# Mutational analysis of a minibinder against PptA

The target is the phenylpyruvate tautomerase PptA from Pseudomonadota.

Target sequence: MPLYLCNARPGAVSDTAKAQIAGDITRIHCEATGAPPAFVHVFFFEDGLAPDIGEGTIALYGNIRRGRTDAQKDQIKADMRHAVHQRTNVPLDGIGMSLQDVPASWVMEGGDIMPEPGEEAAWLVAHEAKVAAAKSA

Starting binder sequence: SKAEKRAARKLKKLVKLLRKMENLSDDAEEAIDKAEKIAKKGSIPASDLYNMLGELYYAMGDNVDEFLAIMNKVFRQ

Modelled complex:
């Protein structure tokens, strides 16, 4: 159940770009890891209320389960930085990305109990229906 | 710096609101306690805030939607 945080200088990310970036981050994460889309949350800090961004224009921070290889993490970072570039036209040099490893013992998928081996498909269908119903309420 | 003091202040506000949540697990209570200790430093780097928000997020389990609503209140309003 990953969380991605986006900190940006004022005006760098429009409301339309936020929605597009959230979708792109979710797709890239799920393609790289096999995780269901409902497990991915993307949070955008509000201008003026965000932590200091430092030298860049946009900074992404992600939390990912321990055990990913450096190559897997590098590919995720490259793809997400590229997606943000496409949605905002901010140069890649102005887009930072960090991934923090978290112990596998901390990970709960979507707030639901993880399925037993062999039950993943049925669990996923039920979980997606639950998340979709919650979003429409 | 001013930004680092603001980060600590925002984390402290977040902790205060999170403690009002009901039915928190032991893991969530432990993560909130850790966040409080970090906020009491009075000034924290942005990376410490981001890492602590990630730890809180993972600890919330079934309460994650309420946690995100509180994050909106602290960091978007």
């Amino acid at each position: 159940m990953p969380l991605y945080l986006c900190n940006a200088r004022p005006g760098a990310v429009s409301d339309t770009a936020k929605a597009q970036i959230a979708g792109d981050i979710t797709r890239i994460h799920c393609e790289a890891t096999g995780a269901p889309p409902a497990f991915v949350h993307v949070f955008f800090f509000e201008d003026g209320l965000a932590p200091d961004i430092g030298e860049g224009t946009i900074a992404l921070y992600g939390n990912i389960r321990r055990g990913r290889t450096d190559a897997q993490k590098d590919q995720i970072k490259a793809d997400m930085r590229h997606a943000v570039h496409q949605r905002t036209n901010v140069p890649l040099d102005g887009i930072g990305m960090s991934l923090q490893d978290v112990p596998a013992s901390w990970v709960m998928e979507g707030g639901d109990i993880m399925p037993e081996p062999g039950e993943e498909a049925a669990w996923l269908v039920a979980h997606e229906a639950k998340v979709a119903a919650a979003k429409s309420a | 710096s001013k930004a680092e003091k603001r980060a600590a202040r925002k984390l402290k506000k977040l902790v205060k609101l999170l403690r009002k949540m009901e039915n928190l697990s032991d893991d969530a209570e432990e993560a909130i306690d850790k966040a409080e200790k970090i906020a009491k430093k009075g000034s924290i780097p942005a990376s410490d805030l981001y890492n602590m928000l990630g730890e809180l997020y993972y600890a919330m389990g079934d309460n994650v939607d309420e946690f995100l609503a509180i994050m909106n209140k602290v960091f978007r309003q």

All structures and binding effects described here are computed, not measured.

(1) The first candidate carries p.Arg6Met and p.Tyr57Leu. In the starting binder, Arg6 grazes target Leu49, while Tyr57, on helix 3, lies against target Met1, Pro2, Leu3 and His41, hydrogen-bonding to His41 and the Pro2 backbone. Predicted affinity for the target worsens sharply. No reliable binding pose emerges, possibly because leucine lacks the reach and hydroxyl of tyrosine, although the two mutations cannot be separated.

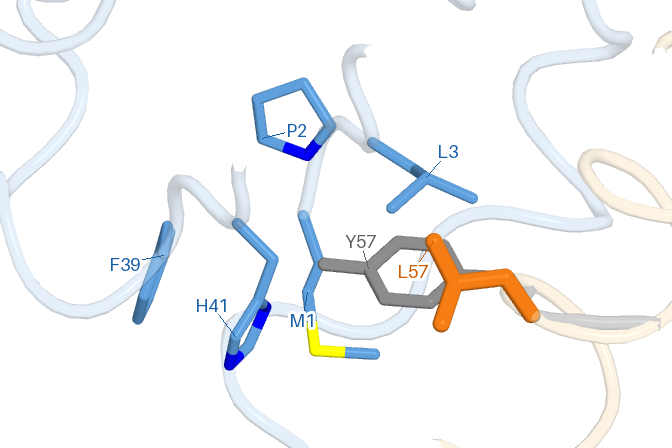
The p.Tyr57Leu site, overlaid on the earlier pose, with the old side chain gray, the new one orange and target Met1, Pro2, Leu3 and His41 blue. Throughout, dashed lines are the polar contacts of just the one model drawn; only those that persist from model to model count as bonds in the text.

(2) Mutations p.Leu53Asn and p.Arg76Gln alter a helix 3 leucine touching target Leu5 and Phe45, and a helix 4 arginine that meets target Phe43, Phe44 and Glu46 and hydrogen-bonds to the Phe44 backbone. The computed call is much worse. The binder cannot be placed with confidence; a polar amide may be a poor partner for the hydrophobic patch that leucine covers.

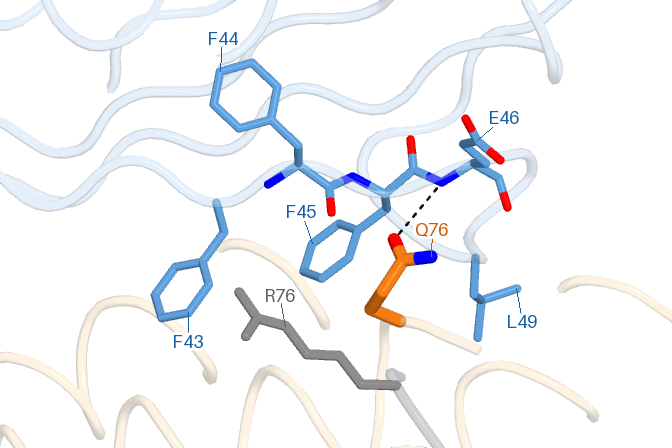
Mutation p.Arg76Gln beside target Phe43, Phe44 and Glu46.

(3) In p.Tyr57Trp with p.Gln77Trp, tryptophans replace the tyrosine at the target's N-terminus and a terminal glutamine that brushes target Leu49. Applied to this binder, the pair is predicted to be detrimental to binding. Indole may be too bulky beside target His41, but there is no dependable model to show it.

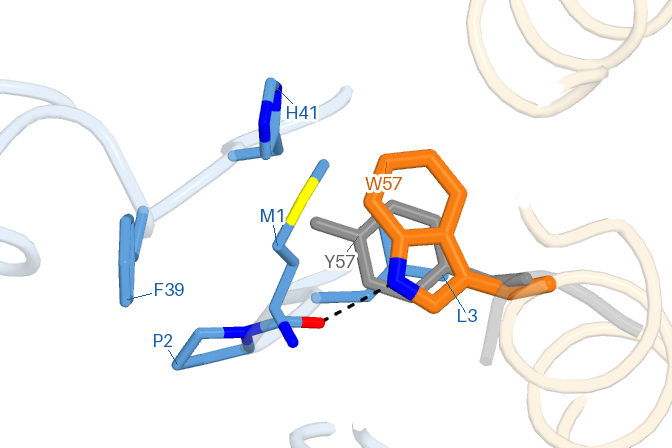
Mutation p.Tyr57Trp among target Met1, Pro2, Leu3 and His41.

(4) Both p.Met71Val and p.Arg76His fall on helix 4, at residues contacting target Phe43. The variant loses predicted affinity. Its placement is uncertain, though shorter side chains might cover this aromatic surface less well, and valine is a poorer helix former than methionine.

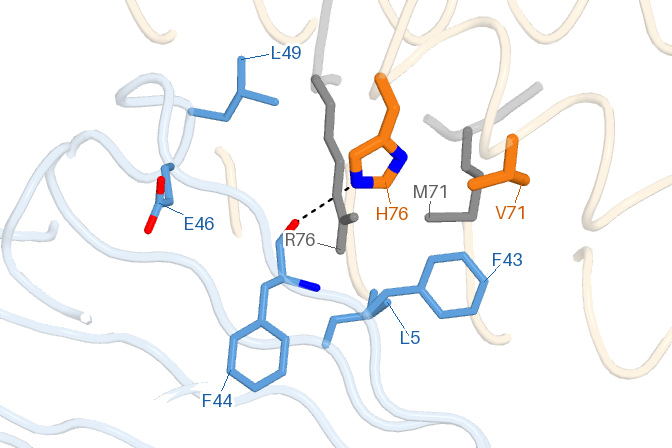
Mutations p.Arg76His and p.Met71Val near target Leu5, Phe43, Phe44 and Glu46.

(5) This candidate combines p.Asp27Lys, at a helix 2 position without steady contact, and p.Tyr50Gln, on helix 3. The tyrosine rests against target Leu5, Phe45, Pro51 and Tyr61 and hydrogen-bonds to target Asn7. Predicted affinity improves, making this the current lead. The pose shifts: binder Lys27 forms a salt bridge with target Glu109, Gln50 retains only target Tyr61, and binder Leu53 leaves its hydrophobic partners. Either the new charge pair or a reseating around the smaller glutamine could be responsible.

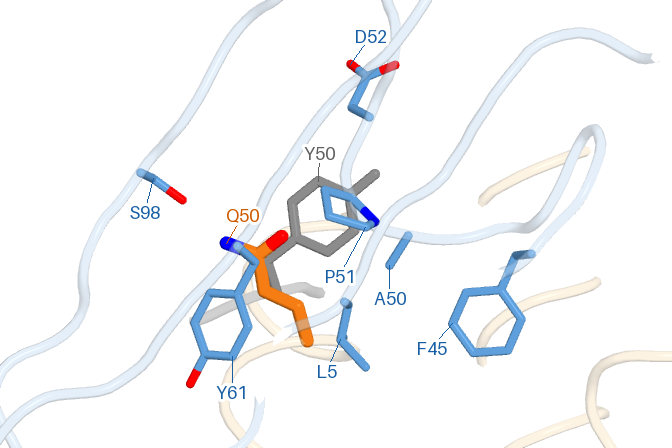
Mutation p.Tyr50Gln with target Leu5, Phe45, Pro51 and Tyr61.

(6) Mutations p.Ala46Met and p.Phe75Leu change a helix 3 alanine against target Ala50 and Asp52, and a helix 4 ring against target Phe45. The prediction is worse than for the current lead. The methionine only skims the target, while the leucine keeps target Phe45 and adds packing and a backbone hydrogen bond with target Leu49. The loss may reflect a poorer fit at position 46 or the missing aromatic pairing.

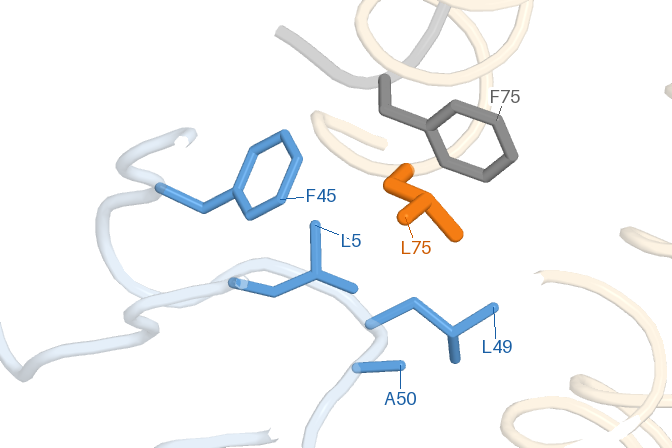
Mutation p.Phe75Leu beside target Phe45 and Leu49.

(7) The pair p.Ala7Leu and p.Arg76Tyr replaces a helix 1 alanine in marginal contact with target Leu49 and the arginine now lying on target Phe45. It is predicted to be strongly detrimental to binding. No trustworthy pose results, so contacts cannot explain the loss.

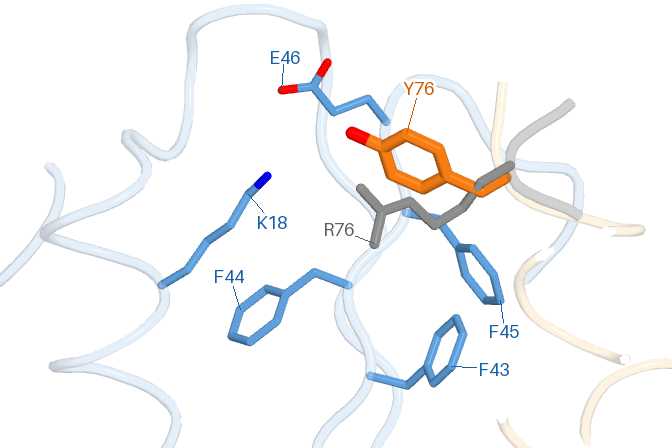
Mutation p.Arg76Tyr, overlaid on the earlier pose, near target Phe43, Phe44 and Phe45.

(8) The single mutation p.Glu22Pro lies in a binder loop with no steady target contact. The variant loses modelled affinity. Proline makes no steady contact either, yet packing elsewhere moves from target Leu49, Ala50 and Asp52 toward target Leu5, Phe43 and Phe45. A stiffer loop may alter how the helices are presented.

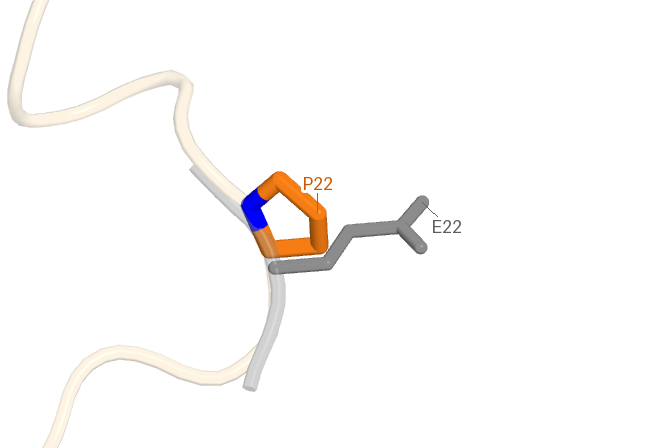
Mutation p.Glu22Pro, with no target residue close enough to draw.

(9) Mutations p.Tyr57Lys and p.Asn72Phe replace the tyrosine hydrogen-bonded to target Met1, Pro2 and His41, and a helix 4 asparagine on target Phe43. Computed affinity worsens greatly. The complex is no longer well defined, perhaps because a charged amine is costly in the partly hydrophobic site that the ring occupies.

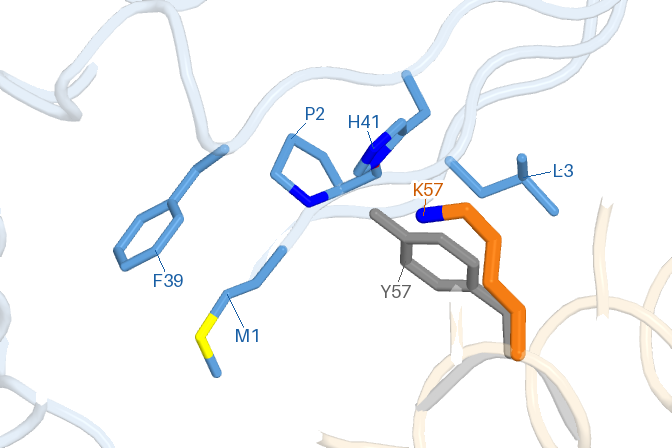
Mutation p.Tyr57Lys, overlaid on the earlier pose, with target Met1, Pro2, Leu3 and His41.

(10) This candidate carries p.Lys27Ile, p.Glu55Ala and p.Tyr58Asn. Binder Lys27 pairs with target Glu109; on helix 3, Glu55 touches target Trp106, and Tyr58 contacts target Met1, Asn63, Val102, Trp106 and Val107. The computed call is far worse. In a shifted pose, the isoleucine meets target Met108, the alanine scarcely reaches Trp106, and the asparagine keeps only Met1 and Val107. Losing the salt bridge and much of the Trp106 packing together is a plausible cause.

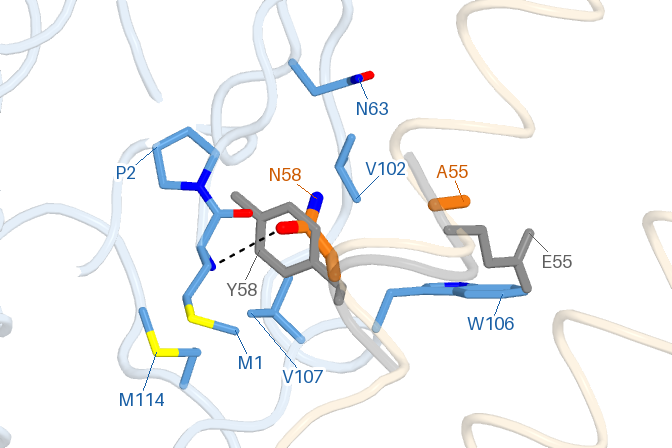
Mutations p.Tyr58Asn and p.Glu55Ala with target Met1, Asn63, Trp106 and Val107.

(11) Mutations p.Leu49Lys, p.Glu55Arg and p.Phe75Met affect, respectively, the binder's contacts with the target's Leu49–Ala50 loop, Trp106 and Phe45. Together they are predicted to be highly detrimental to binding. No convincing pose is found. Two new positive charges on helix 3 may sit badly against largely nonpolar partners.

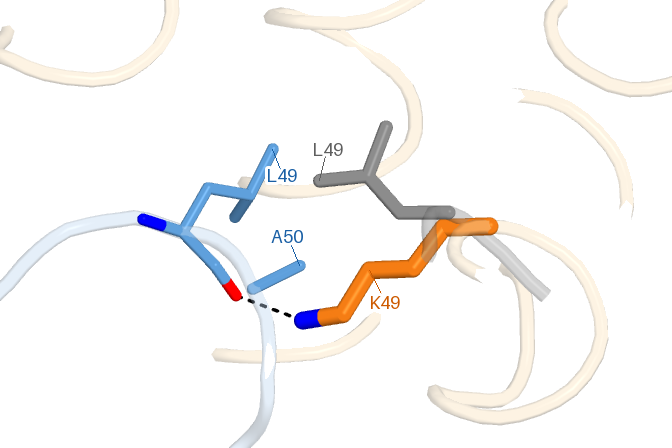
Binder mutation p.Leu49Lys beside target Leu49 and Ala50.

(12) On helix 3, p.Asn51Gln, p.Glu55Ile and p.Tyr57Ala replace residues touching target Gln100, Trp106 and the N-terminal site, respectively. The variant roughly keeps its predicted affinity, and the current lead stands. The pose shifts, with the glutamine grazing target Tyr61, the isoleucine on Trp106 and the alanine on Leu3. Binder Ala31 also reaches target Trp106, and binder Gln50 and Leu53 reach target Leu5. This new packing may offset the lost ring, so Tyr57 appears dispensable in some settings.

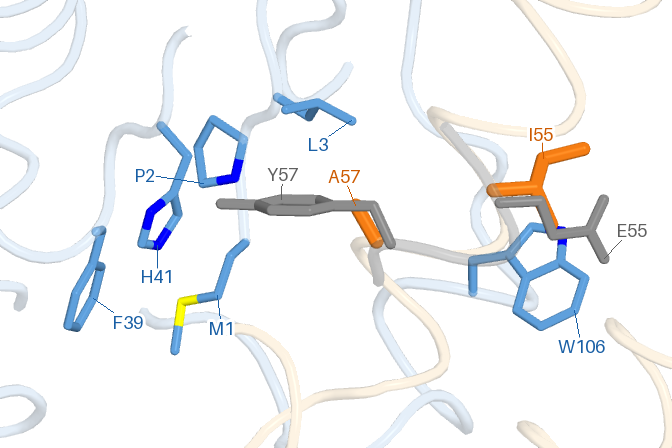
Mutations p.Tyr57Ala and p.Glu55Ile with target Leu3, His41 and Trp106.

(13) Mutations p.Glu55Asp, p.Asp62His and p.Phe75Tyr alter the partner of target Trp106, a loop residue without steady contact, and the partner of target Phe45. Predicted affinity worsens markedly. Without a reliable pose the cause is unclear, though aspartate's shorter reach or tyrosine's added hydroxyl could disturb packing on these rings.

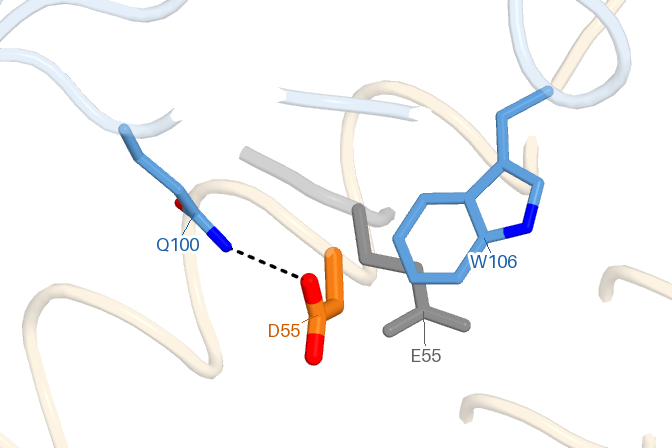
Mutation p.Glu55Asp near target Gln100 and Trp106.

(14) Alone, p.Tyr58Ala removes the ring that lies against target Val102, Trp106 and Val107 and hydrogen-bonds to target Met1 and Asn63. The computed call is better, and this candidate becomes the current lead. Binder Ala58 makes a main-chain hydrogen bond with target Met108, and the backbone of binder Gly54 bonds to target Asn63, while binder Lys27 ceases to pack against target Glu109. A small, helix-favoring residue may let the backbone settle closer, suggesting that a side chain rich in contacts need not be the best fit.

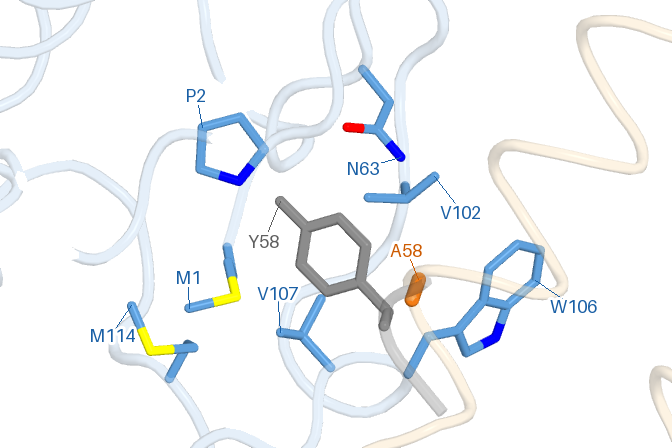
Mutation p.Tyr58Ala among target Met1, Asn63, Val102, Trp106 and Val107.

(15) The pair p.Lys27Tyr and p.Leu68Pro replaces a lysine now just brushing target Ser105 and Trp106, and a helix 4 leucine on target His41 and Phe43. It is predicted to be severely detrimental to binding. The tyrosine reaches target Trp106, but the proline keeps only Phe43. Lacking a backbone amide hydrogen, proline probably distorts the helix, although its effect is not isolated.

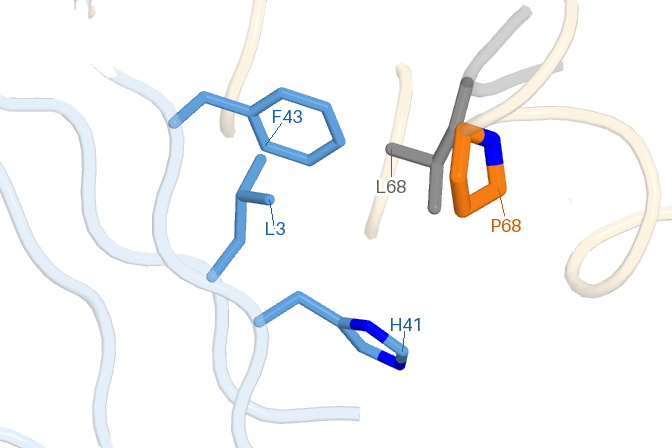
Mutation p.Leu68Pro beside target Leu3, His41 and Phe43.

(16) Mutations p.Ala7Leu and p.Tyr57His change the alanine bordering target Leu49 and the tyrosine held between the target's N-terminus and His41. The variant loses a great deal of predicted affinity. The binder docks differently: the leucine has no steady contact, and the histidine meets target Phe45 and Gly48 and bonds to the Ala50 backbone. The pair apparently fails to support the earlier arrangement.

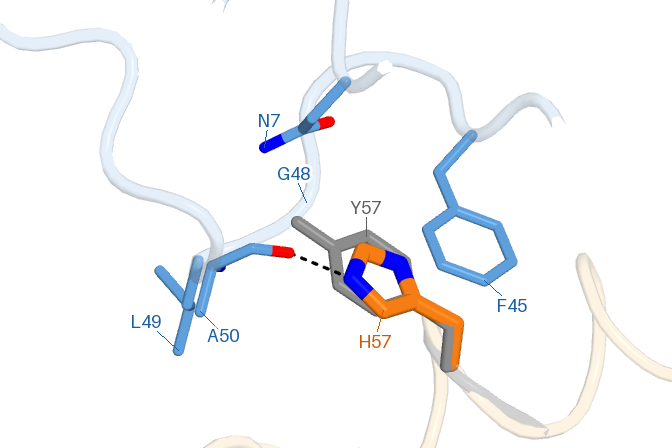
Mutation p.Tyr57His, with the old binder overlaid on the new pose, near target Phe45, Gly48 and Ala50.

(17) This candidate combines p.Leu49Lys, p.Gln50Ile and p.Phe75Tyr. Binder Leu49 touches target Leu49 and Ala50; Gln50 meets target Pro51 and Tyr61 and hydrogen-bonds to target Ser98; Phe75 covers target Phe45 and Leu49. Modelled affinity worsens steeply. No credible complex emerges, perhaps because polar groups enter hydrophobic contacts just as a hydrogen-bonding amide is removed.

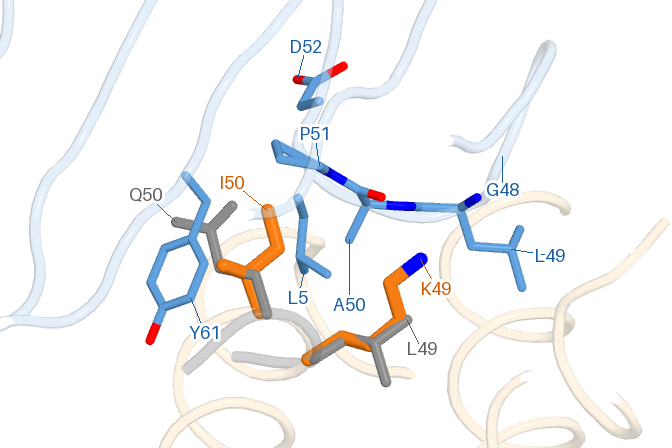
Mutations p.Gln50Ile and p.Leu49Lys, overlaid on the earlier pose, with target Leu49, Ala50, Pro51 and Tyr61.

(18) Mutations p.Gly61Gln, p.Asn72Asp and p.Arg76Gln replace a loop glycine grazing target Met108, the asparagine on target Phe43, and the arginine that touches target Phe45 and bonds to the Phe44 backbone. The computed call is better, and all three enter the current lead. Binder Gln61 brushes target Met1, Asp72 and Gln76 both lie on target Phe43, and the Phe44 bond persists. Binder Gly54 and Tyr57 lose hydrogen bonds, so the contacts do not readily explain the gain. Its presence here makes p.Arg76Gln the less likely cause of the loss in candidate 2.

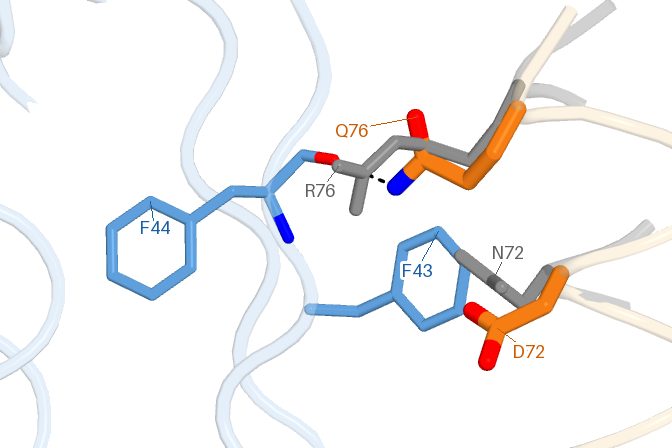
Mutations p.Arg76Gln and p.Asn72Asp, with the old binder overlaid on the new pose, beside target Phe43 and Phe44.

(19) Mutations p.Lys2Arg and p.Glu29Arg, at positions on helices 1 and 2 without steady contact, accompany p.Asn51Ser, at a residue resting on target Gln100. The set is predicted to be beneficial for binding and is carried forward. Neither arginine engages the target, whereas binder Ser51 hydrogen-bonds to target Gln100 and binder Gln50 gains packing on target Pro51. The short hydroxyl side chain may suit this polar partner, though indirect effects of the arginines remain possible.

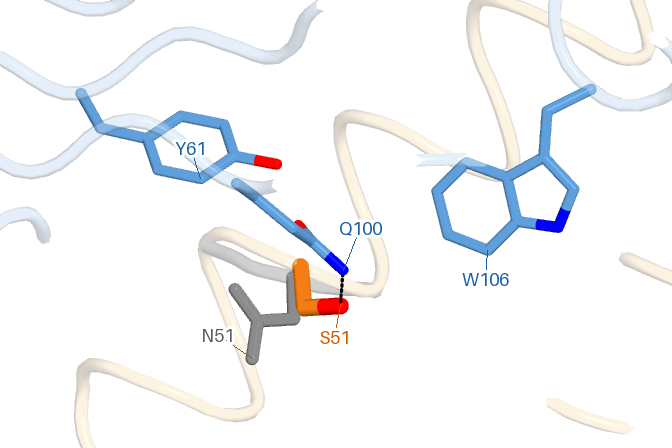
Mutation p.Asn51Ser with target Tyr61, Gln100 and Trp106.

Candidate 19 is the best design overall and is predicted to bind far better than the starting binder. It carries p.Lys2Arg, p.Asp27Lys, p.Glu29Arg, p.Tyr50Gln, p.Asn51Ser, p.Tyr58Ala, p.Gly61Gln, p.Asn72Asp and p.Arg76Gln.

Final binder sequence: SRAEKRAARKLKKLVKLLRKMENLSDKAREAIDKAEKIAKKGSIPASDLQSMLGELYAAMQDNVDEFLAIMDKVFQQ

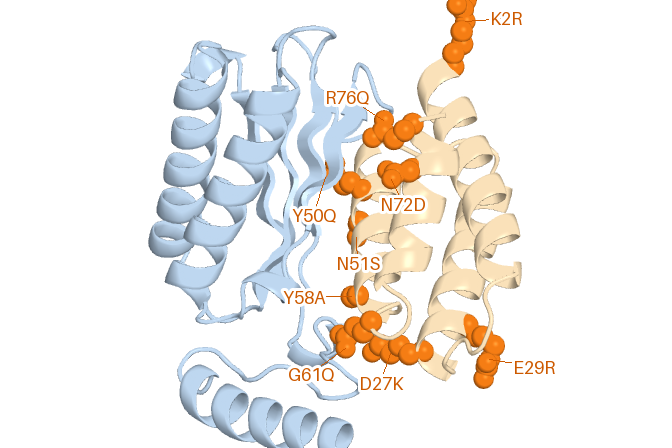
The final complex, with the target pale blue, the binder pale orange and side chains that differ from the start as orange spheres.

The predictions favor an interface carried mainly by binder helices 3 and 4. On helix 3, they favor small Ala46 and hydrophobic Leu49 against the target loop around Ala50, polar Gln50 on target Pro51 and Tyr61, and Ser51 bonding to target Gln100. Target Trp106 is met by the long side chain of binder Glu55 and by compact Ala58, the only gain traced to a single mutation. Binder Tyr57 covers the target's N-terminus and His41, and no candidate replacing it does better. On helix 4, hydrophobic Val64, Leu68, Met71 and Phe75 meet target Met1, His41, Phe43 and Phe45, respectively, while Asp72 borders target Phe43 and Gln76 bonds to the backbone of target Phe44. At the rim, binder Lys27 and Gln61 hydrogen-bond to the backbones of target Ser105 and Met108.

The predictions disfavor proline at binder position 22. Less certainly, since these changes occur only in combination, they also disfavor proline at 68, charged or polar replacements for the leucines at 49 and 53, and the exchange of Phe75 for leucine, methionine or tyrosine.